# Shaping a nanobody against a YkgJ family cysteine cluster protein

The target, a YkgJ family cysteine cluster protein from Desulfovibrionaceae: MTSSEERDATQAFLDSLPELESGESFRFSCHPGVRCFNACCSDLTMPLTPYDVLRLRRNLGMDSETFIAEHARVGQYPDTGFPLLHLRMSDHPLKLCPFVSDEGCTVYPDRSSACRTYPLGRATREDEDGNVVEQFFVVQEEHCRGFEETKAWTSATWLQDQGLEPYYRWNDAYMSLMARQRRTGTVLGPKHATMCLLAFYQLDRFADFVRGVHLFSRLDVDEARQERILADEEERLGFALEWAELVLFGDCATLRML

The starting binder, a nanobody (VHH): QVQLQESGGGLVQAGGSLRLSCAASGRTSIIDEMGWYRQAPGKERELVATIRSRGKKYYADSVRGRFTIARDNAKNTVYLQMNSLNPEDTAVYYCNAAFQFEGFPELFDYWGQGTQVTVSS

Folding the sequences together gives this model.
Amino acid sequence: MTSSEERDATQAFLDSLPELESGESFRFSCHPGVRCFNACCSDLTMPLTPYDVLRLRRNLGMDSETFIAEHARVGQYPDTGFPLLHLRMSDHPLKLCPFVSDEGCTVYPDRSSACRTYPLGRATREDEDGNVVEQFFVVQEEHCRGFEETKAWTSATWLQDQGLEPYYRWNDAYMSLMARQRRTGTVLGPKHATMCLLAFYQLDRFADFVRGVHLFSRLDVDEARQERILADEEERLGFALEWAELVLFGDCATLRML
Amino acid sequence: QVQLQESGGGLVQAGGSLRLSCAASGRTSIIDEMGWYRQAPGKERELVATIRSRGKKYYADSVRGRFTIARDNAKNTVYLQMNSLNPEDTAVYYCNAAFQFEGFPELFDYWGQGTQVTVSS
Repeated sequence: MTSSEERDATQAFLDSLPELESGESFRFSCHPGVRCFNACCSDLTMPLTPYDVLRLRRNLGMDSETFIAEHARVGQYPDTGFPLLHLRMSDHPLKLCPFVSDEGCTVYPDRSSACRTYPLGRATREDEDGNVVEQFFVVQEEHCRGFEETKAWTSATWLQDQGLEPYYRWNDAYMSLMARQRRTGTVLGPKHATMCLLAFYQLDRFADFVRGVHLFSRLDVDEARQERILADEEERLGFALEWAELVLFGDCATLRML
Repeated sequence: QVQLQESGGGLVQAGGSLRLSCAASGRTSIIDEMGWYRQAPGKERELVATIRSRGKKYYADSVRGRFTIARDNAKNTVYLQMNSLNPEDTAVYYCNAAFQFEGFPELFDYWGQGTQVTVSS
């Protein structure tokens, strides 16, 4: 649970951010020649979404148990009980990100959605048809000198350059599932919280669970899809979200019991 | 920043009805969920009803079947129709508007000043 003072300070910060309209430009660049290069890679409170962890594990060649033990602090969203992971900073006095180096981020191609999105902030909602609608903001950290550079972007060109589409797609799906739990007014019990951690953040172990309990024998999933789910962690994450929805709420539009 | 202005509270006899309104102004484009909470004297604030911009509605068990929430997205206004009121519904009713900002785990929200509803027996 975030302290009341931290939450209030965070909301005041978010309220202060200028909106970035569609087609409006901003100037930004971060490269080794900028005076503050790597300065933001310390003392972070950085949440890691299920897809963030999937990408980082792939980059690092780590199983989920090792990744969580070395790089994550595991908690829960206070209003839903869903798993909330944060990147663990080093014990260095400056609390350096474990992936920072003199040459930049050692996991740059697979860095978290938070790192990819900066200097933009993103608020989302659903429209009447269920489509995600987004509003962007400019987030200028006090120490950041990247805004002194001349390269210009719109939100659209920044998102494309930073490869954010798959991150946002997976993150929005996770947030949508959590929003369904929030509407029940209840917090996940220990068994369901453990199940969600396994299913969303431990996809390698989730595959073992699926095989071990013969889960597909109980679900309307064709053989071709079963093979993809067992072979590919992105397919498996999609299935994990559907399965959790079915278990938590008794129905899922895209996954049914036999 | 979002500002919320409630109206429609007042005194009503048991069995009666009231309609609350809450108009949102300011940065309303980011608001996904609006709703009503209430706080009776000496009690914790509790959820009454919520509605998303897509129209999905949720009600506390204590008000289900008696209260109806509605939203006019064009006017950024949410309404709470309260029927079959009883003295236990007496409380200050607060409008709430919630948004989600990526990269932050908390749901963030704005609150109105509240409007008093008093149901006499």

The site centred on a target strand running from Leu120 to Asp127, flanked by helices bearing Arg7 and Leu14 on one side and Met175 and Arg183 on the other. The binder's CDR3 loop paired with that strand, while CDR1 and CDR2 gathered near its end, around target Glu126. Numbering is sequential along each chain and follows no antibody scheme. All structures and binding effects here were computed, and none was tested experimentally.

## CDR3 along the central strand

Round 1 tried Gly103Tyr, at a CDR3 glycine that only grazed target Pro47. The variant was predicted to bind less tightly than the starting nanobody, which remained the working design. The tyrosine could not be placed reliably, so its contacts are unknown. A large ring may have lacked room there.

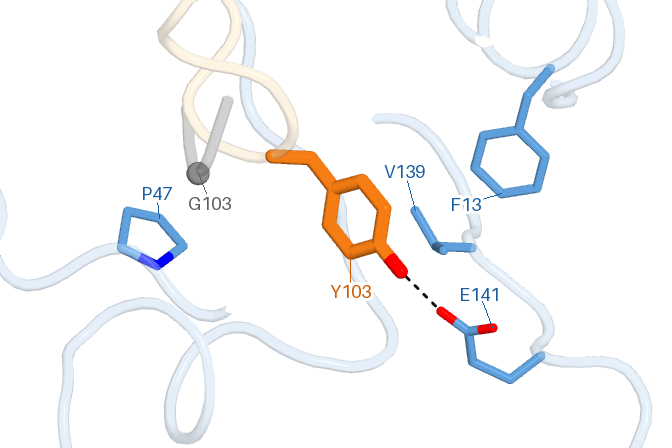
Gly103Tyr, with the old residue in gray, the new in orange, and target Phe13, Pro47, Val139 and Glu141 in blue. The close-ups each come from a single predicted structure, whose polar contacts are dashed; some don't hold up in repeat predictions, and the text doesn't count them.

Round 2, Gly103Thr/Pro105Asn, changed the same glycine and a proline that rested against target Tyr77 and Leu84. Judged against the working design, the pair improved predicted binding and was kept. Thr103 touched target Ala114 and Gly121 and hydrogen-bonded to the Arg122 backbone through both main chain and side chain. Asn105 hydrogen-bonded to target Tyr77 and lay against Thr49 and Tyr174. Longer strand pairing plausibly helped, though neither mutation was tested alone.

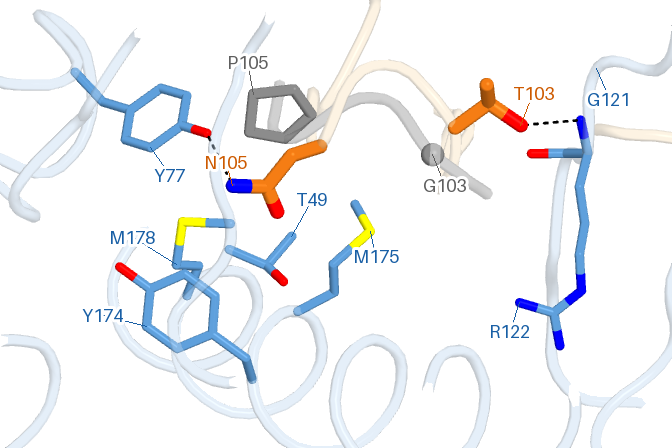
Gly103Thr/Pro105Asn near target Thr49, Tyr77, Gly121, Arg122 and Tyr174, with the old binder laid onto the new pose.

Round 3 introduced Gln100Tyr. This CDR3 glutamine touched target Met175 and held Thr124 through backbone and side-chain hydrogen bonds. With the mutation included, the binder was expected to fall far short of the working design, and it was dropped. Tyrosine kept the backbone pairing and the Met175 contact but lost the side-chain bond, while binder Glu102 and Leu107 lost contact with that methionine. The ring probably both removed a useful polar bond and disturbed its neighbours.

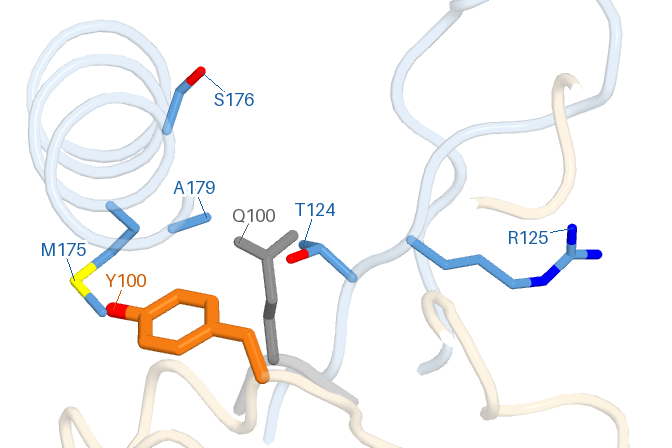
Gln100Tyr beside target Thr124, Arg125 and Met175.

Round 4 made the CDR3 swap Phe104Leu/Leu107Phe. Phe104 had touched target Leu14, and Leu107 had lain across target Met175, Met178, Ala179 and Arg182. The modelled complex was tighter, and this became the working design. Leu104 now met target Pro47, while Phe107 covered the same helical patch as before and made a backbone hydrogen bond to target Arg7. Flexible methionines accommodate aromatic rings well, which may explain the gain, although either mutation could have contributed.

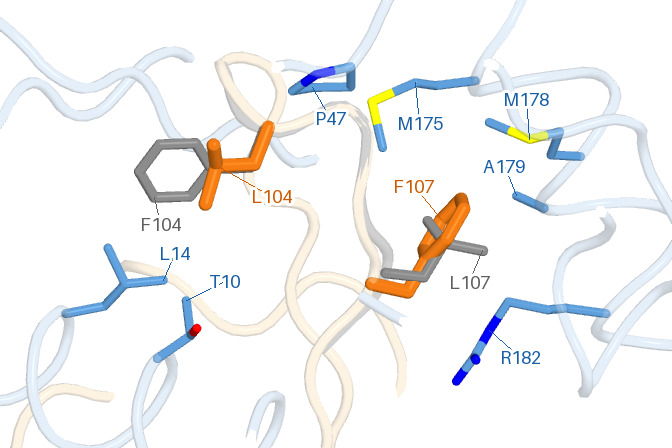
Phe104Leu/Leu107Phe among target Leu14, Pro47, Met175, Met178, Ala179 and Arg182.

## The flanks of the strand

Round 5 brought Ile31Trp/Asp32Gln to CDR1. Ile31 had scarcely reached target Arg125, whereas Asp32 leaned on it and hydrogen-bonded to the target Glu126 backbone. Relative to the working design, the pair greatly diminished predicted binding and was discarded. Both new residues repeated the old contacts, but binder Arg27 traded its hold on target Leu17 for a salt bridge with Asp15. The loop may have shifted, yet the contacts do not explain so large a loss.

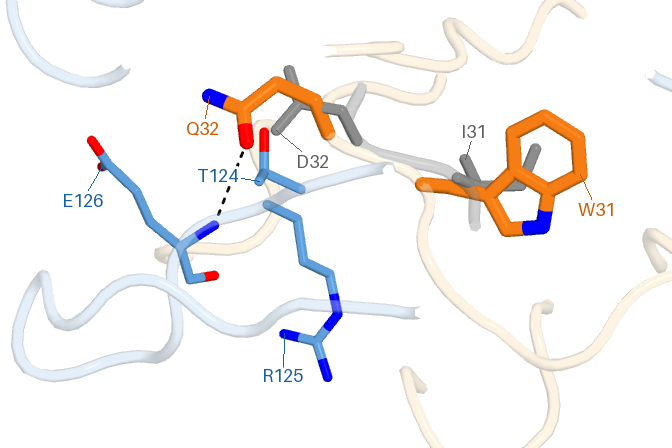
Ile31Trp/Asp32Gln beside target Thr124, Arg125 and Glu126.

Round 6 tested Asn105Glu/Phe108His in CDR3. Asn105 had bonded to target Tyr77 beside Thr49 and Tyr174, and Phe108 had covered target Thr10, Gln11 and Leu14. Carrying both, the binder was predicted to underperform the working design by a wide margin, and neither was retained. No dependable pose emerged. Partly burying a charge at 105 or making the ring at 108 more polar could each have been costly.

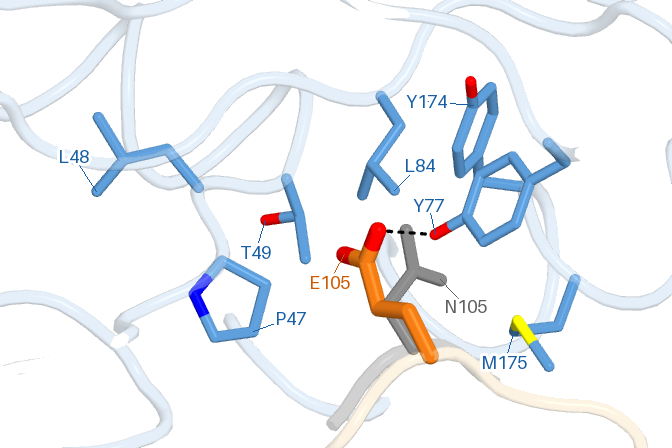
Asn105Glu among target Pro47, Thr49, Tyr77, Leu84 and Tyr174.

## CDR2 at the strand's end and the polar side chains of CDR3

Round 7, Arg52Thr/Arg54Ser, replaced two CDR2 arginines that formed salt bridges with target Glu126. Arg52 also pressed against the like-charged target Arg183, and Arg54 touched target Glu128 and Gly130. The variant was computed to bind more tightly and became the working design. Both smaller residues hydrogen-bonded to target Glu126, and Ser54 still touched Glu128. Relief of repulsion near Arg183 may have outweighed the lost salt bridges, which often contribute little when exposed to water.

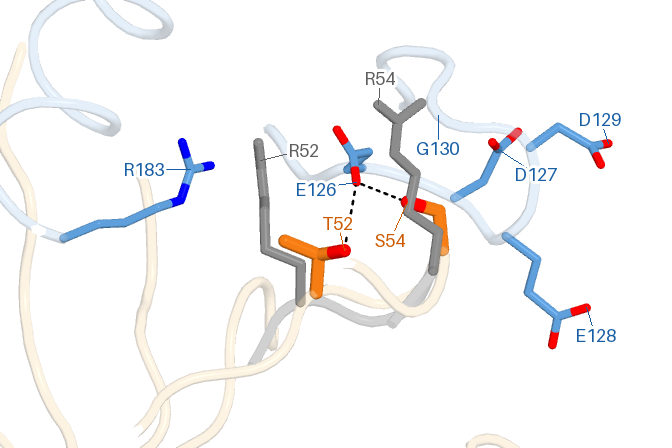
Arg52Thr/Arg54Ser near target Glu126, Glu128, Gly130 and Arg183.

Round 8 tried Ser53Arg, at a serine that bonded to the target Glu126 backbone and touched Asp127. Judged against the working design, it left predicted binding about the same and was not adopted. Despite the acidic residues nearby, Arg53 settled against the positive target Arg125, and binder Thr52 lost its bond to Glu126. These hydrogen bonds were apparently dispensable, or the new packing offset their loss.

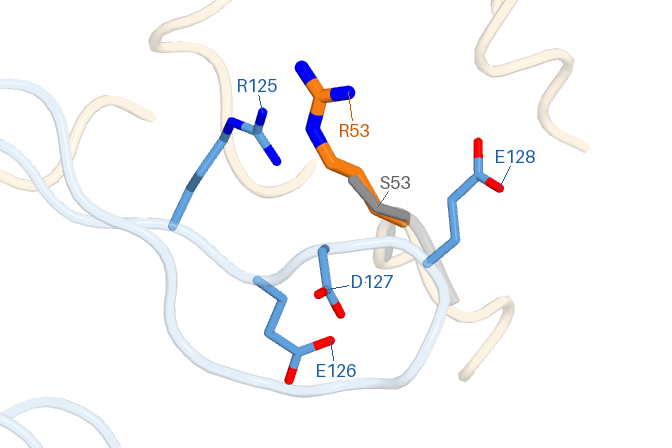
Ser53Arg beside target Arg125, Glu126, Asp127 and Glu128.

Round 9 combined Lys57Ala/Glu102Gln. Lys57, in CDR2, had no lasting target contact. Glu102, in CDR3, held target Arg122 by backbone pairing and a salt bridge, bonded to Asn171, touched Tyr168 and Met175, and lay near the like-charged Asp172. With both mutations, the binder was expected to track the working design closely, so neither was kept. Gln102 preserved the pairing and the Met175 contact, with a hydrogen bond replacing the salt bridge. Losing an attraction and a repulsion together may have balanced out.

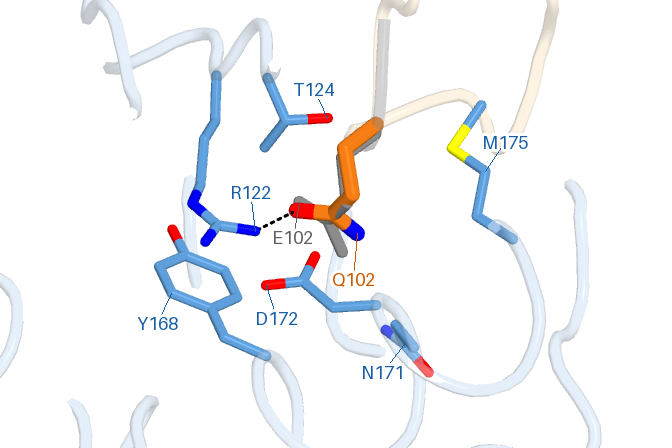
Glu102Gln among target Arg122, Tyr168, Asn171, Asp172 and Met175.

Round 10, Ser53Tyr/Asn105Val, changed the serine at target Glu126 and Asp127 and the asparagine at target Thr49 and Tyr77. The modelled complex was about as tight as that of the working design, which stood. Tyr53 spread along target Arg125 through Glu128. Val105 kept the backbone bond to target Tyr77 and nestled against Pro47, Tyr174 and Met175. Added packing may have compensated for the lost side-chain hydrogen bonds.

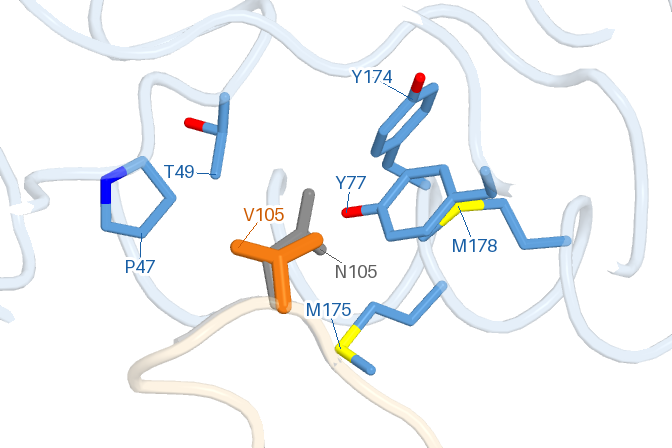
Asn105Val among target Pro47, Tyr77, Tyr174 and Met175.

Round 11 took Glu102Gln alone, again altering the salt-bridge partner of target Arg122. Against the working design, it made no appreciable difference to predicted binding, and glutamate stayed. Gln102 bonded to Arg122 through backbone and side chain and touched target Thr124 and Met175. This isolated change suggested that the charge at 102 was optional.

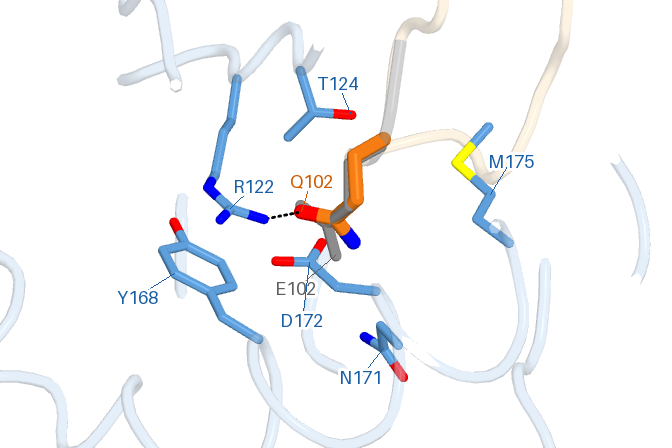
Glu102Gln with target Arg122, Thr124, Asp172 and Met175.

## Between the strand and the helix bearing target Arg183

Round 12 introduced Glu33Asp, shortening a CDR1 side chain that lay against target Arg183 and formed a salt bridge with it. With aspartate included, the binder was predicted to outbind the working design, and the mutation was carried forward. Asp33 kept the salt bridge, and binder Thr50 and Thr52 now closed against Arg183, although Thr52 and Ser54 lost their bonds to target Glu126. The shorter acid probably let the arginine settle nearer CDR2.

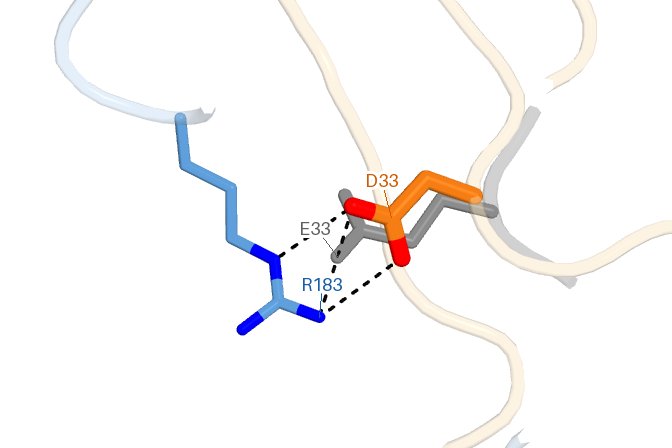
Glu33Asp beside target Arg183.

Round 13 tested Asp32Asn/Ser54Ala. Asp32 had touched target Arg125 and bonded to the Glu126 backbone, while Ser54 had touched target Glu128. The variant was computed to bind about as tightly as the working design and was set aside. Both replacements reproduced those contacts, suggesting that neither the charge at 32 nor the hydroxyl at 54 was essential.

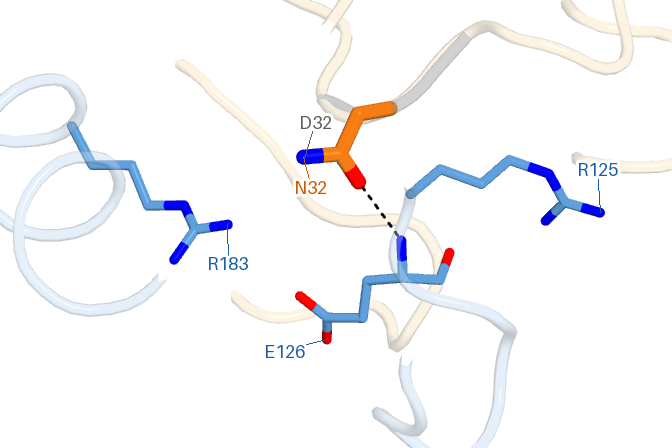
Asp32Asn near target Arg125, Glu126 and Arg183.

Round 14, Glu102Gln/Glu106Lys, replaced CDR3 acids that formed salt bridges with target Arg122 and Arg7, respectively. Compared with the working design, the pair left predicted binding essentially unchanged and was not kept. Gln102 again hydrogen-bonded to Arg122, Lys106 only brushed target Asp8 and Met175, and binder Phe107 lost its backbone bond to Arg7. These links to Arg7 seemed to add little.

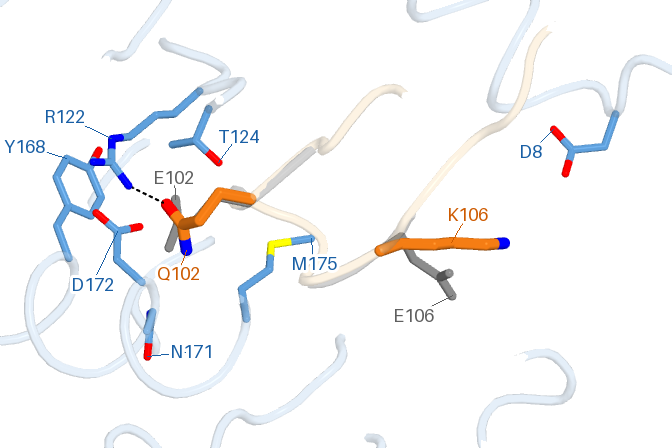
Glu102Gln/Glu106Lys with target Asp8, Arg122, Thr124 and Met175.

Round 15 tried Thr52Tyr/Gln100Tyr. Thr52 had rested on target Arg183, and Gln100 had bonded to target Thr124 beside Met175. With both tyrosines, the binder was expected to trail far behind the working design, and they were dropped. Tyr100 again lacked the side-chain bond to Thr124, despite reaching target Met178. Tyr52 still touched Arg183, but binder Asp33 switched its salt bridge to target Arg182. Given round 3, Gln100Tyr may have sufficed for the loss, leaving the effect of Thr52Tyr uncertain.

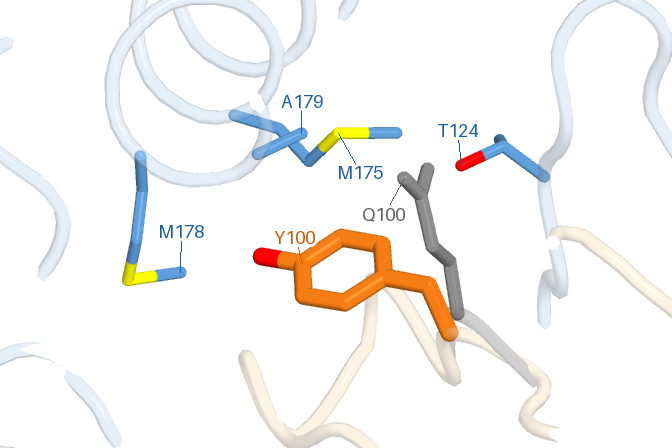
Gln100Tyr among target Thr124, Met175, Met178 and Ala179.

Round 16 combined Asp32Tyr/Phe101Gln. Asp32 had contacted target Arg125 and Glu126, while Phe101 in CDR3 sat between target Leu14 and the strand from Gly121 to Ala123. The modelled complex was less tight, so the working design stood. Tyr32 exchanged the Glu126 bond for one to target Arg182. Gln101 still touched Leu14 and bonded to the target Arg122 backbone, but no longer packed along the strand. Losing that aromatic cover is a plausible cause, though it was not isolated.

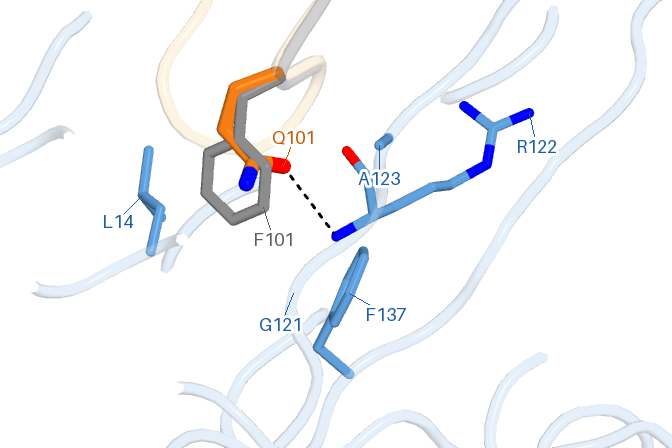
Phe101Gln among target Leu14, Gly121, Arg122, Ala123 and Phe137.

## The whole interface

The best design overall carried Glu33Asp/Arg52Thr/Arg54Ser/Gly103Thr/Phe104Leu/Pro105Asn/Leu107Phe. It was predicted to bind far better than the starting nanobody, with a confidently modelled interface.

Its sequence: QVQLQESGGGLVQAGGSLRLSCAASGRTSIIDDMGWYRQAPGKERELVATITSSGKKYYADSVRGRFTIARDNAKNTVYLQMNSLNPEDTAVYYCNAAFQFETLNEFFDYWGQGTQVTVSS

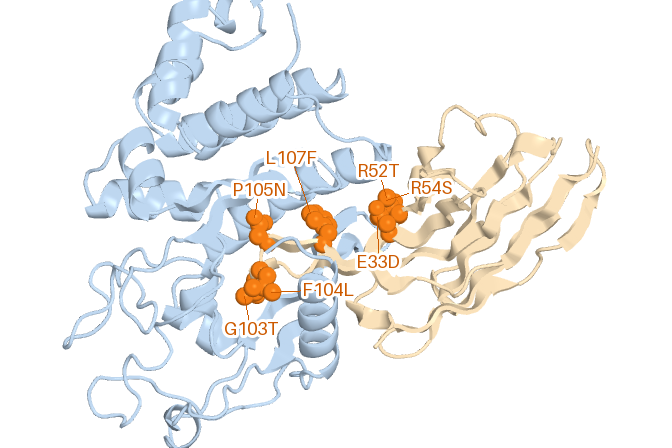
The final complex, with the target in pale blue, the binder in pale orange and the side chains that differ from the start as orange spheres.

The predictions favored a binder whose residues 100 to 103 paired with the target strand at Arg122 and Thr124. Glutamine suited position 100 and threonine suited 103, each adding a side-chain hydrogen bond, while 102 accepted glutamate or glutamine. Around this core, the preferred designs set Phe101 and Phe108 against target Leu14, Leu104 near target Pro47, and Phe107 on target Met175 and Met178. Position 105 accommodated a compact, neutral asparagine or valine. At target Arg183, the models favored a short acid at binder position 33, together with small, uncharged residues at 52 and 54. Binder positions 53, 57 and 106 appeared tolerant.

The clearest things to avoid were tyrosines at 100 and 103. With less certainty, because the mutations came in pairs, the predictions also argued against enlarging 31 and 32, placing an acid at 105, or exchanging the phenylalanines at 101 and 108 for polar side chains.